Researcher: The target is an archaeal HEPN domain-containing protein, or possibly one domain of it. Its sequence is: MGFLDMFKRREEEPDNSALHSMKSSIKNAHTYISKFLDGTKEFQAARRHEEQYNNIKQRLVEMKIFLVEANTLVDKKIKNDITYQSDRLKNTEQLKKAIEMIIKELRDDNSEKDSGVIKFLETEMWNDDRKKRGFPTPQNHELLIHSLDDARVALKDLSFNLDGYNLQTTNPA

The starting design, a 66-residue minibinder, is: SLSNLEADRIIYALYKGALFTARFFARKNGKMSPEKRKILEELEKSLEEFKKYIEKMKAERRRRRR

Here is the predicted structure of the unmutated complex.
Amino acid sequence: MGFLDMFKRREEEPDNSALHSMKSSIKNAHTYISKFLDGTKEFQAARRHEEQYNNIKQRLVEMKIFLVEANTLVDKKIKNDITYQSDRLKNTEQLKKAIEMIIKELRDDNSEKDSGVIKFLETEMWNDDRKKRGFPTPQNHELLIHSLDDARVALKDLSFNLDGYNLQTTNPA
Amino acid sequence: SLSNLEADRIIYALYKGALFTARFFARKNGKMSPEKRKILEELEKSLEEFKKYIEKMKAERRRRRR
Repeated sequence: MGFLDMFKRREEEPDNSALHSMKSSIKNAHTYISKFLDGTKEFQAARRHEEQYNNIKQRLVEMKIFLVEANTLVDKKIKNDITYQSDRLKNTEQLKKAIEMIIKELRDDNSEKDSGVIKFLETEMWNDDRKKRGFPTPQNHELLIHSLDDARVALKDLSFNLDGYNLQTTNPA
Repeated sequence: SLSNLEADRIIYALYKGALFTARFFARKNGKMSPEKRKILEELEKSLEEFKKYIEKMKAERRRRRR
């Protein structure tokens, strides 16, 4: 058992631990999305994929923008004396619904027919666009796709950390 | 209190951004299932109510300073 675990359990103040966890999740998601966007900066999709690929990039850019805004807000010091409020719990659940929708659109683990963004990039674009259009090497392509999956995992972590933040802010006992 | 408002503003910023992003992702190639569209519309309505709540809390903060 770690020395710090004993002290943190006794003195847990929600504003330090929960905010750091949320910030880490937001930062990781931003980092992994940025890796994909930077790594594919020069790539031009084949004509039949051009619209879909540009749409995917636009969606990722919008996600990056909102992550920057959220990171800025979390960087401010926030005292944790928030009492339990039903409206905030409802809004946190609605936020988690939106996040889960993003996660499923990237990759739907529970669907036998996964038509998500990651599947499209792995199969349709790889099969049609590799080698002919300055497409990344097989290894680099795999790393960029993995970066999107890492962003998906970071969003799952954010959803989980929202529960921790909410519990620490609404029930500080 | 002031800390409640700041926490609510963080959740609002994340909600606004996540909903906007989810809407883009759900509309793949201009297509969106009726189920997804209904969910997004409910989330949009809920976000507007949340915005009104934030405005109300800001007004309460100003009154307490008097």

Where does it sit?

Modeller: Its two helices lie against a mostly helical site, with hydrophobic target residues such as F66, L73, L95 and I102 bordered by charged ones such as R59 and E105. Every structure and binding outcome here is a computed prediction, not a measurement.

Researcher: The starting design is our baseline. Binder F20 grazes target E62, A22 packs against target A98, M101 and I102, and L43 against target Q94, K97 and A98. Should I expect F20->E/A22->I/L43->H to boost binding?

Modeller: No, expect a decline. The mutant has no reliable pose, so its contacts are unknown. Glutamate might repel E62, isoleucine might crowd its neighbours and histidine might pack poorly, but these effects can't be separated.

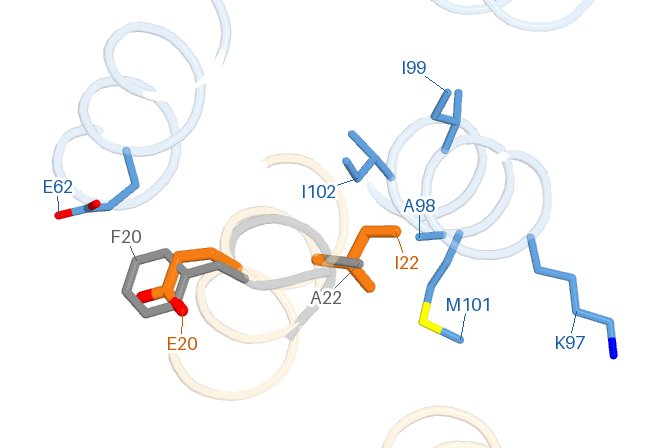
F20->E and A22->I overlaid on the earlier pose near target E62, A98, M101 and I102, with old side chains gray, new ones orange and target residues blue. Each close-up shows one of several predicted models, with close polar atoms joined by dashes; the text counts only contacts that most of the models share.

Researcher: Binder I10 and A13 both contact target L73, and Y15 rests on target Q94 and L95. Does I10->F/A13->G/Y15->F make a weaker binder?

Modeller: No, a much stronger one is predicted, and it becomes the baseline. F10 reaches target L19, M22, L73, V74, K77 and Y165. G13 hardly meets L73, which binder L14 now contacts, and F15 keeps the tyrosine's partners. The ring at 10 plausibly fills a hydrophobic pocket, though no single substitution can take the credit.

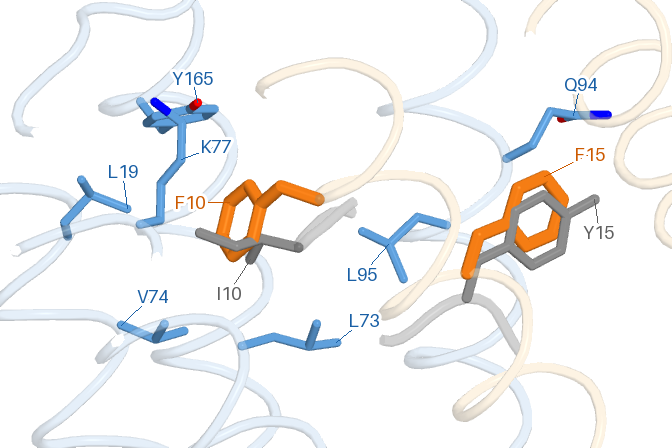
I10->F and Y15->F with target L19, L73, V74, K77, Q94, L95 and Y165.

Researcher: Binder A7, in the first helix, now sits against target Y84. Could A7->M give a tighter hold?

Modeller: No, the predicted hold is far looser. Methionine keeps Y84 and adds target S86 and Y165, so lost contacts aren't the explanation. There may be too little room for a long side chain.

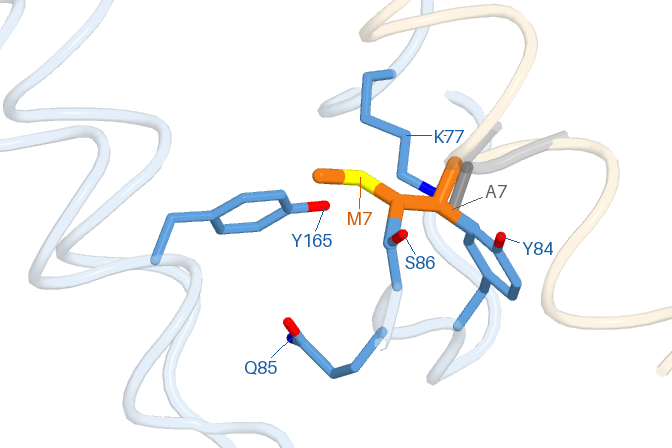
A7->M with target Y84, S86 and Y165.

Researcher: Binder Y53, in the second helix, has no steady contact with the target. What happens to binding with Y53->E?

Modeller: Predicted binding increases, and this mutant is the new baseline. E53 has no steady partner either, although binder F20 settles against target E62. The contacts don't explain the gain well, but a negative charge may suit the nearby target R88 and K90.

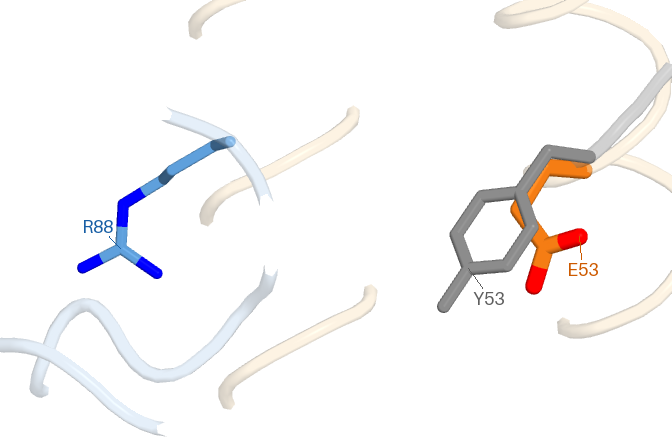
Y53->E with target R88.

Researcher: Binder F24 lies across target Q58, R59 and E62. If we swap in F24->A, does the binder hold on any differently?

Modeller: Not really, the prediction is about the same, so the baseline stays. Alanine only brushes R59 and E62. Binder K28 moves against R59 and loses its salt bridge to target E105. The ring seems to contribute little on this polar edge.

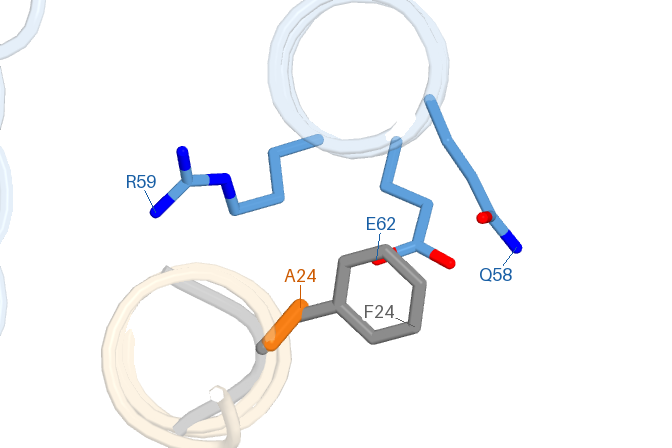
F24->A with target Q58, R59 and E62.

Researcher: Binder F15 covers target Q94 and L95. What is the net effect of F15->I?

Modeller: A large net loss in predicted binding. Isoleucine keeps both partners and adds target N91, but binder F10 loses target M22, L43 loses target A98, and S46 loses its hydrogen bond to Q94. A flat ring probably seats both helices better than a branched side chain does.

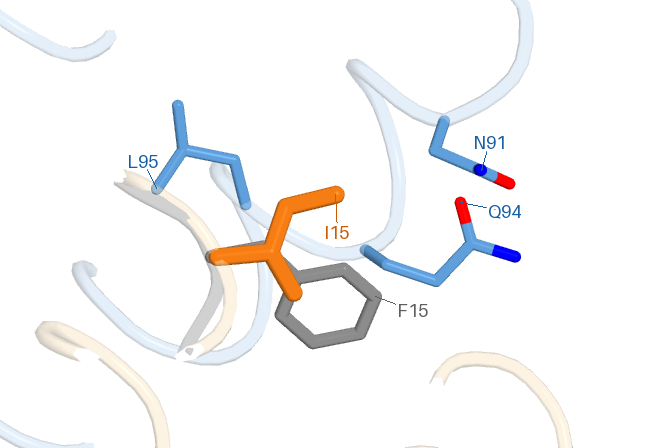
F15->I with target N91, Q94 and L95.

Researcher: Back to binder A7, against target Y84. Should I expect A7->I to boost binding?

Modeller: No, expect a steep decline. Isoleucine leaves Y84 for target S86 and T169, while binder S3 takes over Y84 and F20 loses target E62. Together with methionine, this suggests that position 7 needs to be small.

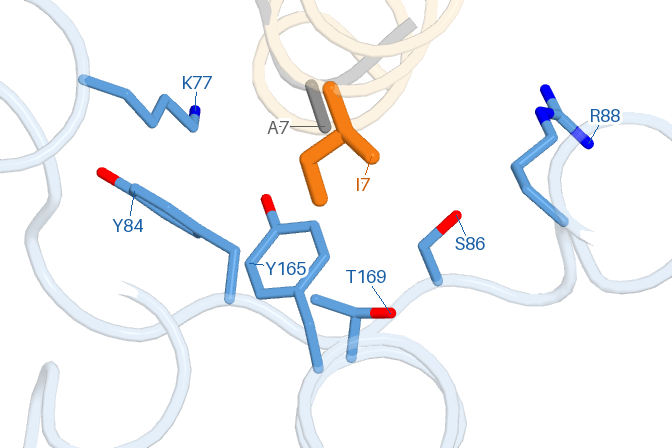
A7->I with target Y84, S86 and T169.

Researcher: Binder L40, in the second helix, leans on target M101. Does L40->R make a weaker binder?

Modeller: Yes, far weaker in the prediction. Arginine still touches M101, but the first helix's contacts shift: binder F15 and A18 gain target A98, while A7, F20 and F25 lose target Y84, E62 and L60, respectively. A charged group probably suits this hydrophobic spot poorly.

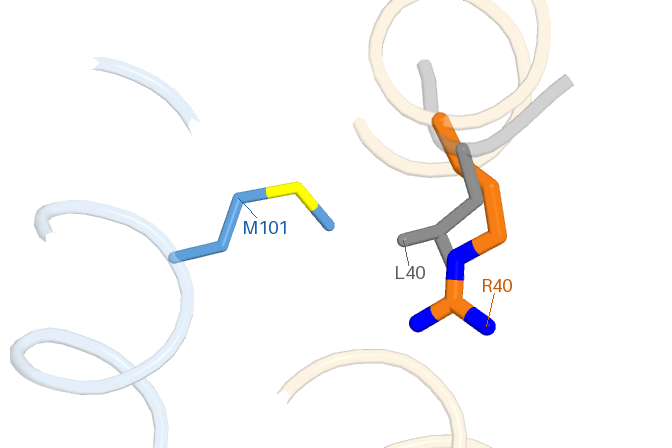
L40->R with target M101.

Researcher: Binder A18, midway along the first helix, faces target F66. Could A18->I give a tighter hold?

Modeller: No, a much looser hold is expected. Isoleucine touches F66 and also target L95, A98, I99 and I102. The chemistry matches, so size is the likely problem: extra bulk could wedge the helix away from an already snug surface.

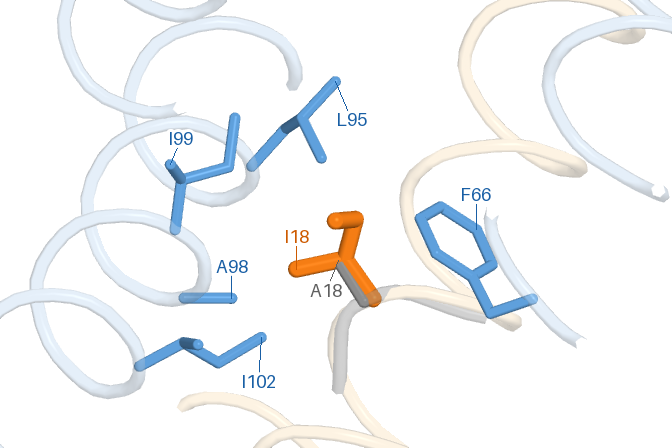
A18->I with target F66, L95, A98, I99 and I102.

Researcher: Binder F10 nestles among target L19, M22, L73, V74, K77 and Y165. What happens with F10->Y?

Modeller: Predicted binding decreases. Tyrosine keeps L73 and K77 but leaves the rest, meeting target K76 and I82 and hydrogen bonding to target N80. Its hydroxyl probably fits the pocket poorly, and the new bond apparently doesn't repay the lost burial.

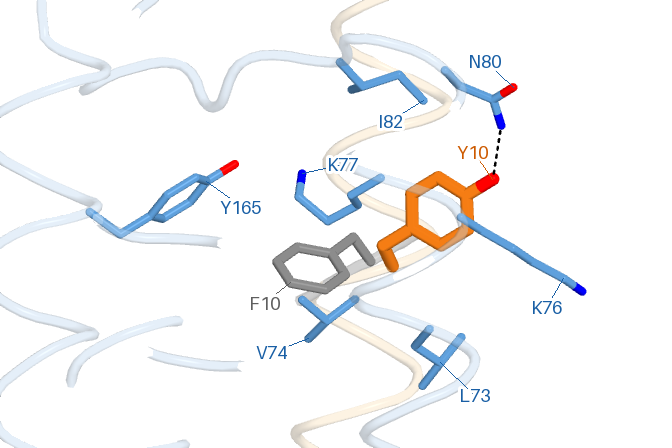
F10->Y with target L73, K76, K77, N80 and I82.

Researcher: Binder F10 occupies that pocket, I11 contacts target N91 and L95, and A22 contacts target M101. With F10->H/I11->L/A22->V, does the binder hold on any differently?

Modeller: Yes, it is predicted to lose much of its hold. H10 meets only target K76, and L11 keeps N91 but loses L95. V22 adds target A98 and I102. The vacated pocket is a plausible cause, but any of the substitutions could contribute.

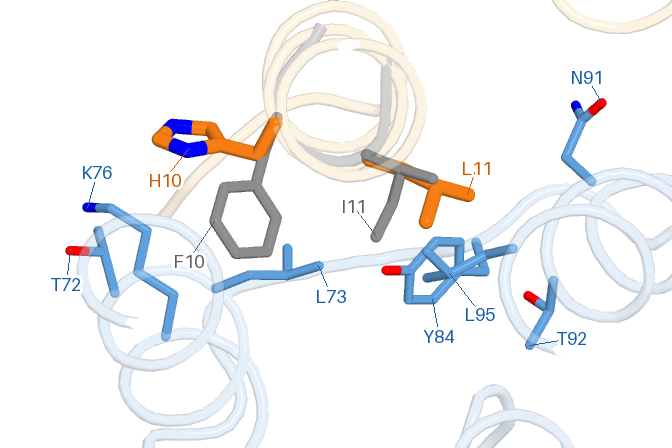
F10->H and I11->L with target L73, K76, N91 and L95, the old binder overlaid on the new pose.

Researcher: Binder E6 touches target I82, F20 touches target E62, and F10 is in its pocket. What is the net effect of E6->R/F10->H/F20->W?

Modeller: A large predicted loss. R6 stays on I82 and W20 hydrogen bonds to E62, but H10 reaches only target K76 and K77. Binder K28 also loses its salt bridge to target E105. Lost hydrophobic burial may matter again, though histidine isn't isolated here.

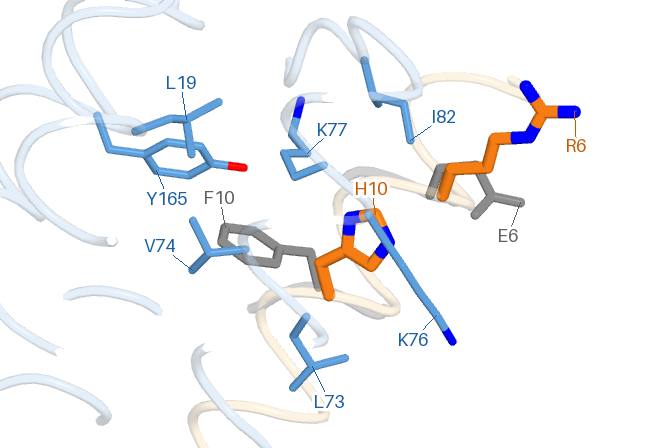
E6->R and F10->H with target L73, K76, K77 and I82.

Researcher: Binder L14 packs against target A70, L73 and L95, F20 against target E62, and N29 skims target E51, Q52 and N55. Should I expect L14->R/F20->W/N29->M to boost binding?

Modeller: No, expect a sharp decline, with no trustworthy pose to inspect. Burying arginine in leucine's hydrophobic surroundings is the likeliest cause, but that is an inference from chemistry, and the other substitutions may share the blame.

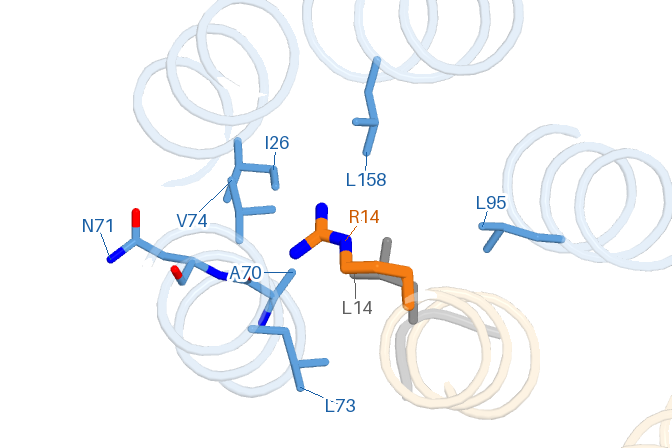
L14->R overlaid on the earlier pose, with target A70, L73, V74 and L95.

Researcher: Does F10->H alone, replacing the binder ring in the pocket by target L73, make a weaker binder?

Modeller: Yes, it is predicted to be weaker. Histidine keeps target L73 and V74 but loses L19, M22, K77 and Y165. Like tyrosine, it brings polarity where a nonpolar ring seems preferred. The drop is smaller than in either combination containing it, so the accompanying substitutions probably added to those losses.

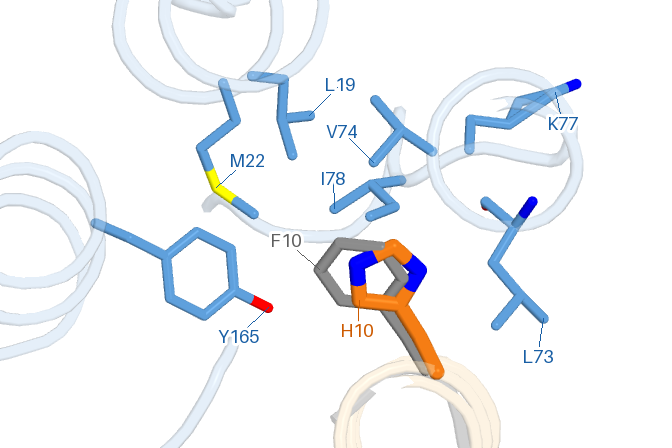
F10->H with target L19, M22, L73, V74, K77 and Y165.

Researcher: Binder F24 still spans target Q58, R59 and E62. Could F24->W give a tighter hold?

Modeller: No, the predicted hold stays similar, and the baseline stands. Tryptophan keeps Q58 and E62 but loses R59. Since both a smaller and a larger residue make little difference, this position looks tolerant.

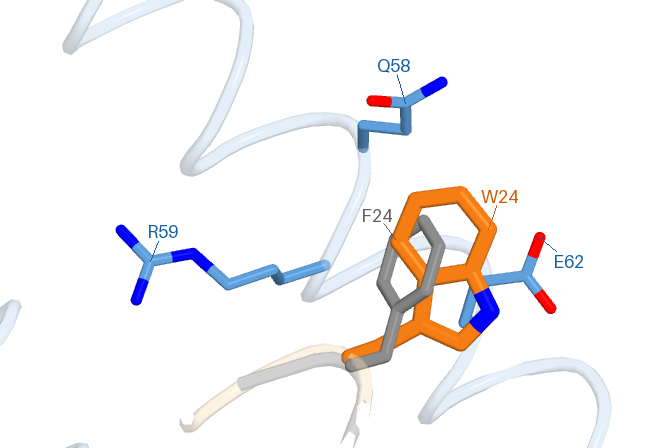
F24->W with target Q58, R59 and E62.

Researcher: Binder D8, in the first helix, only grazes target Y84, S86 and R88. What happens with D8->N?

Modeller: Predicted binding increases, and the substitution is kept. N8 merely brushes target L89, but binder I11 gains L89 and target T92. Binder K28 forms a hydrogen bond to target Q58, while F25 loses its backbone bond to target R59. Removing a negative charge may let the loop around target D87 settle closer, though the effect looks indirect.

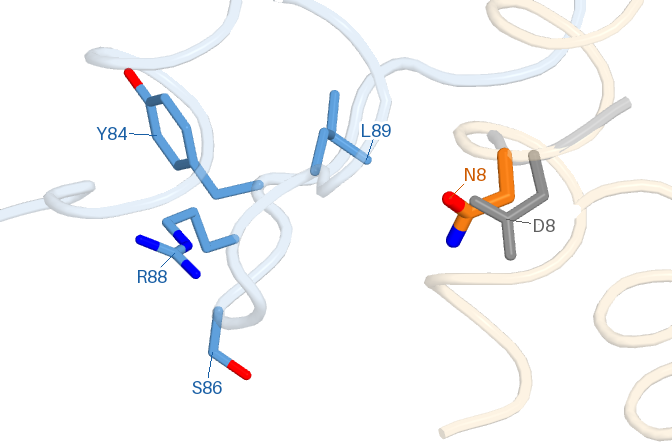
D8->N with target Y84, S86, R88 and L89.

Researcher: Which design comes out best overall?

Modeller: The one carrying D8->N/I10->F/A13->G/Y15->F/Y53->E. It is predicted to bind far better than the start, with a confidently modelled interface. Its sequence is: SLSNLEANRFIYGLFKGALFTARFFARKNGKMSPEKRKILEELEKSLEEFKKEIEKMKAERRRRRR

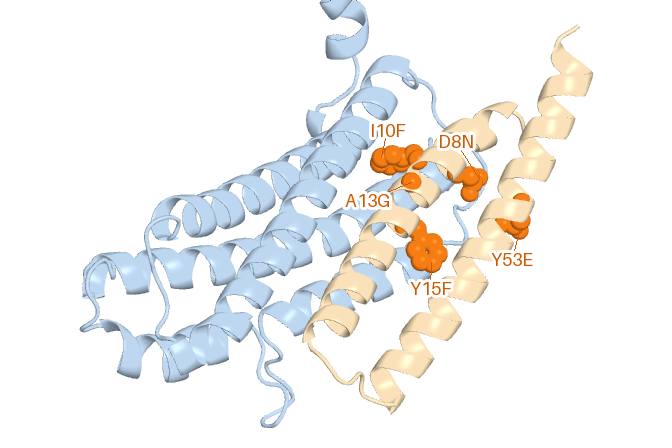
The final complex, with the target pale blue, the binder pale orange and side chains that differ from the start as orange spheres.

Researcher: So what does this target want from a binder?

Modeller: The predictions favor a hydrophobic face along the first helix. Binder position 10 does best as phenylalanine, filling the pocket around target L19, M22, L73, V74 and Y165, and position 15 prefers an aromatic ring over target Q94 and L95. Binder I11 and L14 also pack against L95, and F25 against target M63, though none was changed alone. From the second helix, L40 and L43 cover target M101 and A98.

At the edges, the predictions favor asparagine over aspartate at binder position 8 and glutamate at 53, which forms a salt bridge with target K90 in the final model. Position 24 tolerates small and large residues. Avoid bulk at 7 and 18, polar rings at 10, isoleucine at 15, and arginine at 40 and probably 14. At 7 and 18, alanine is predicted to bind far better than larger residues that touch more of the target.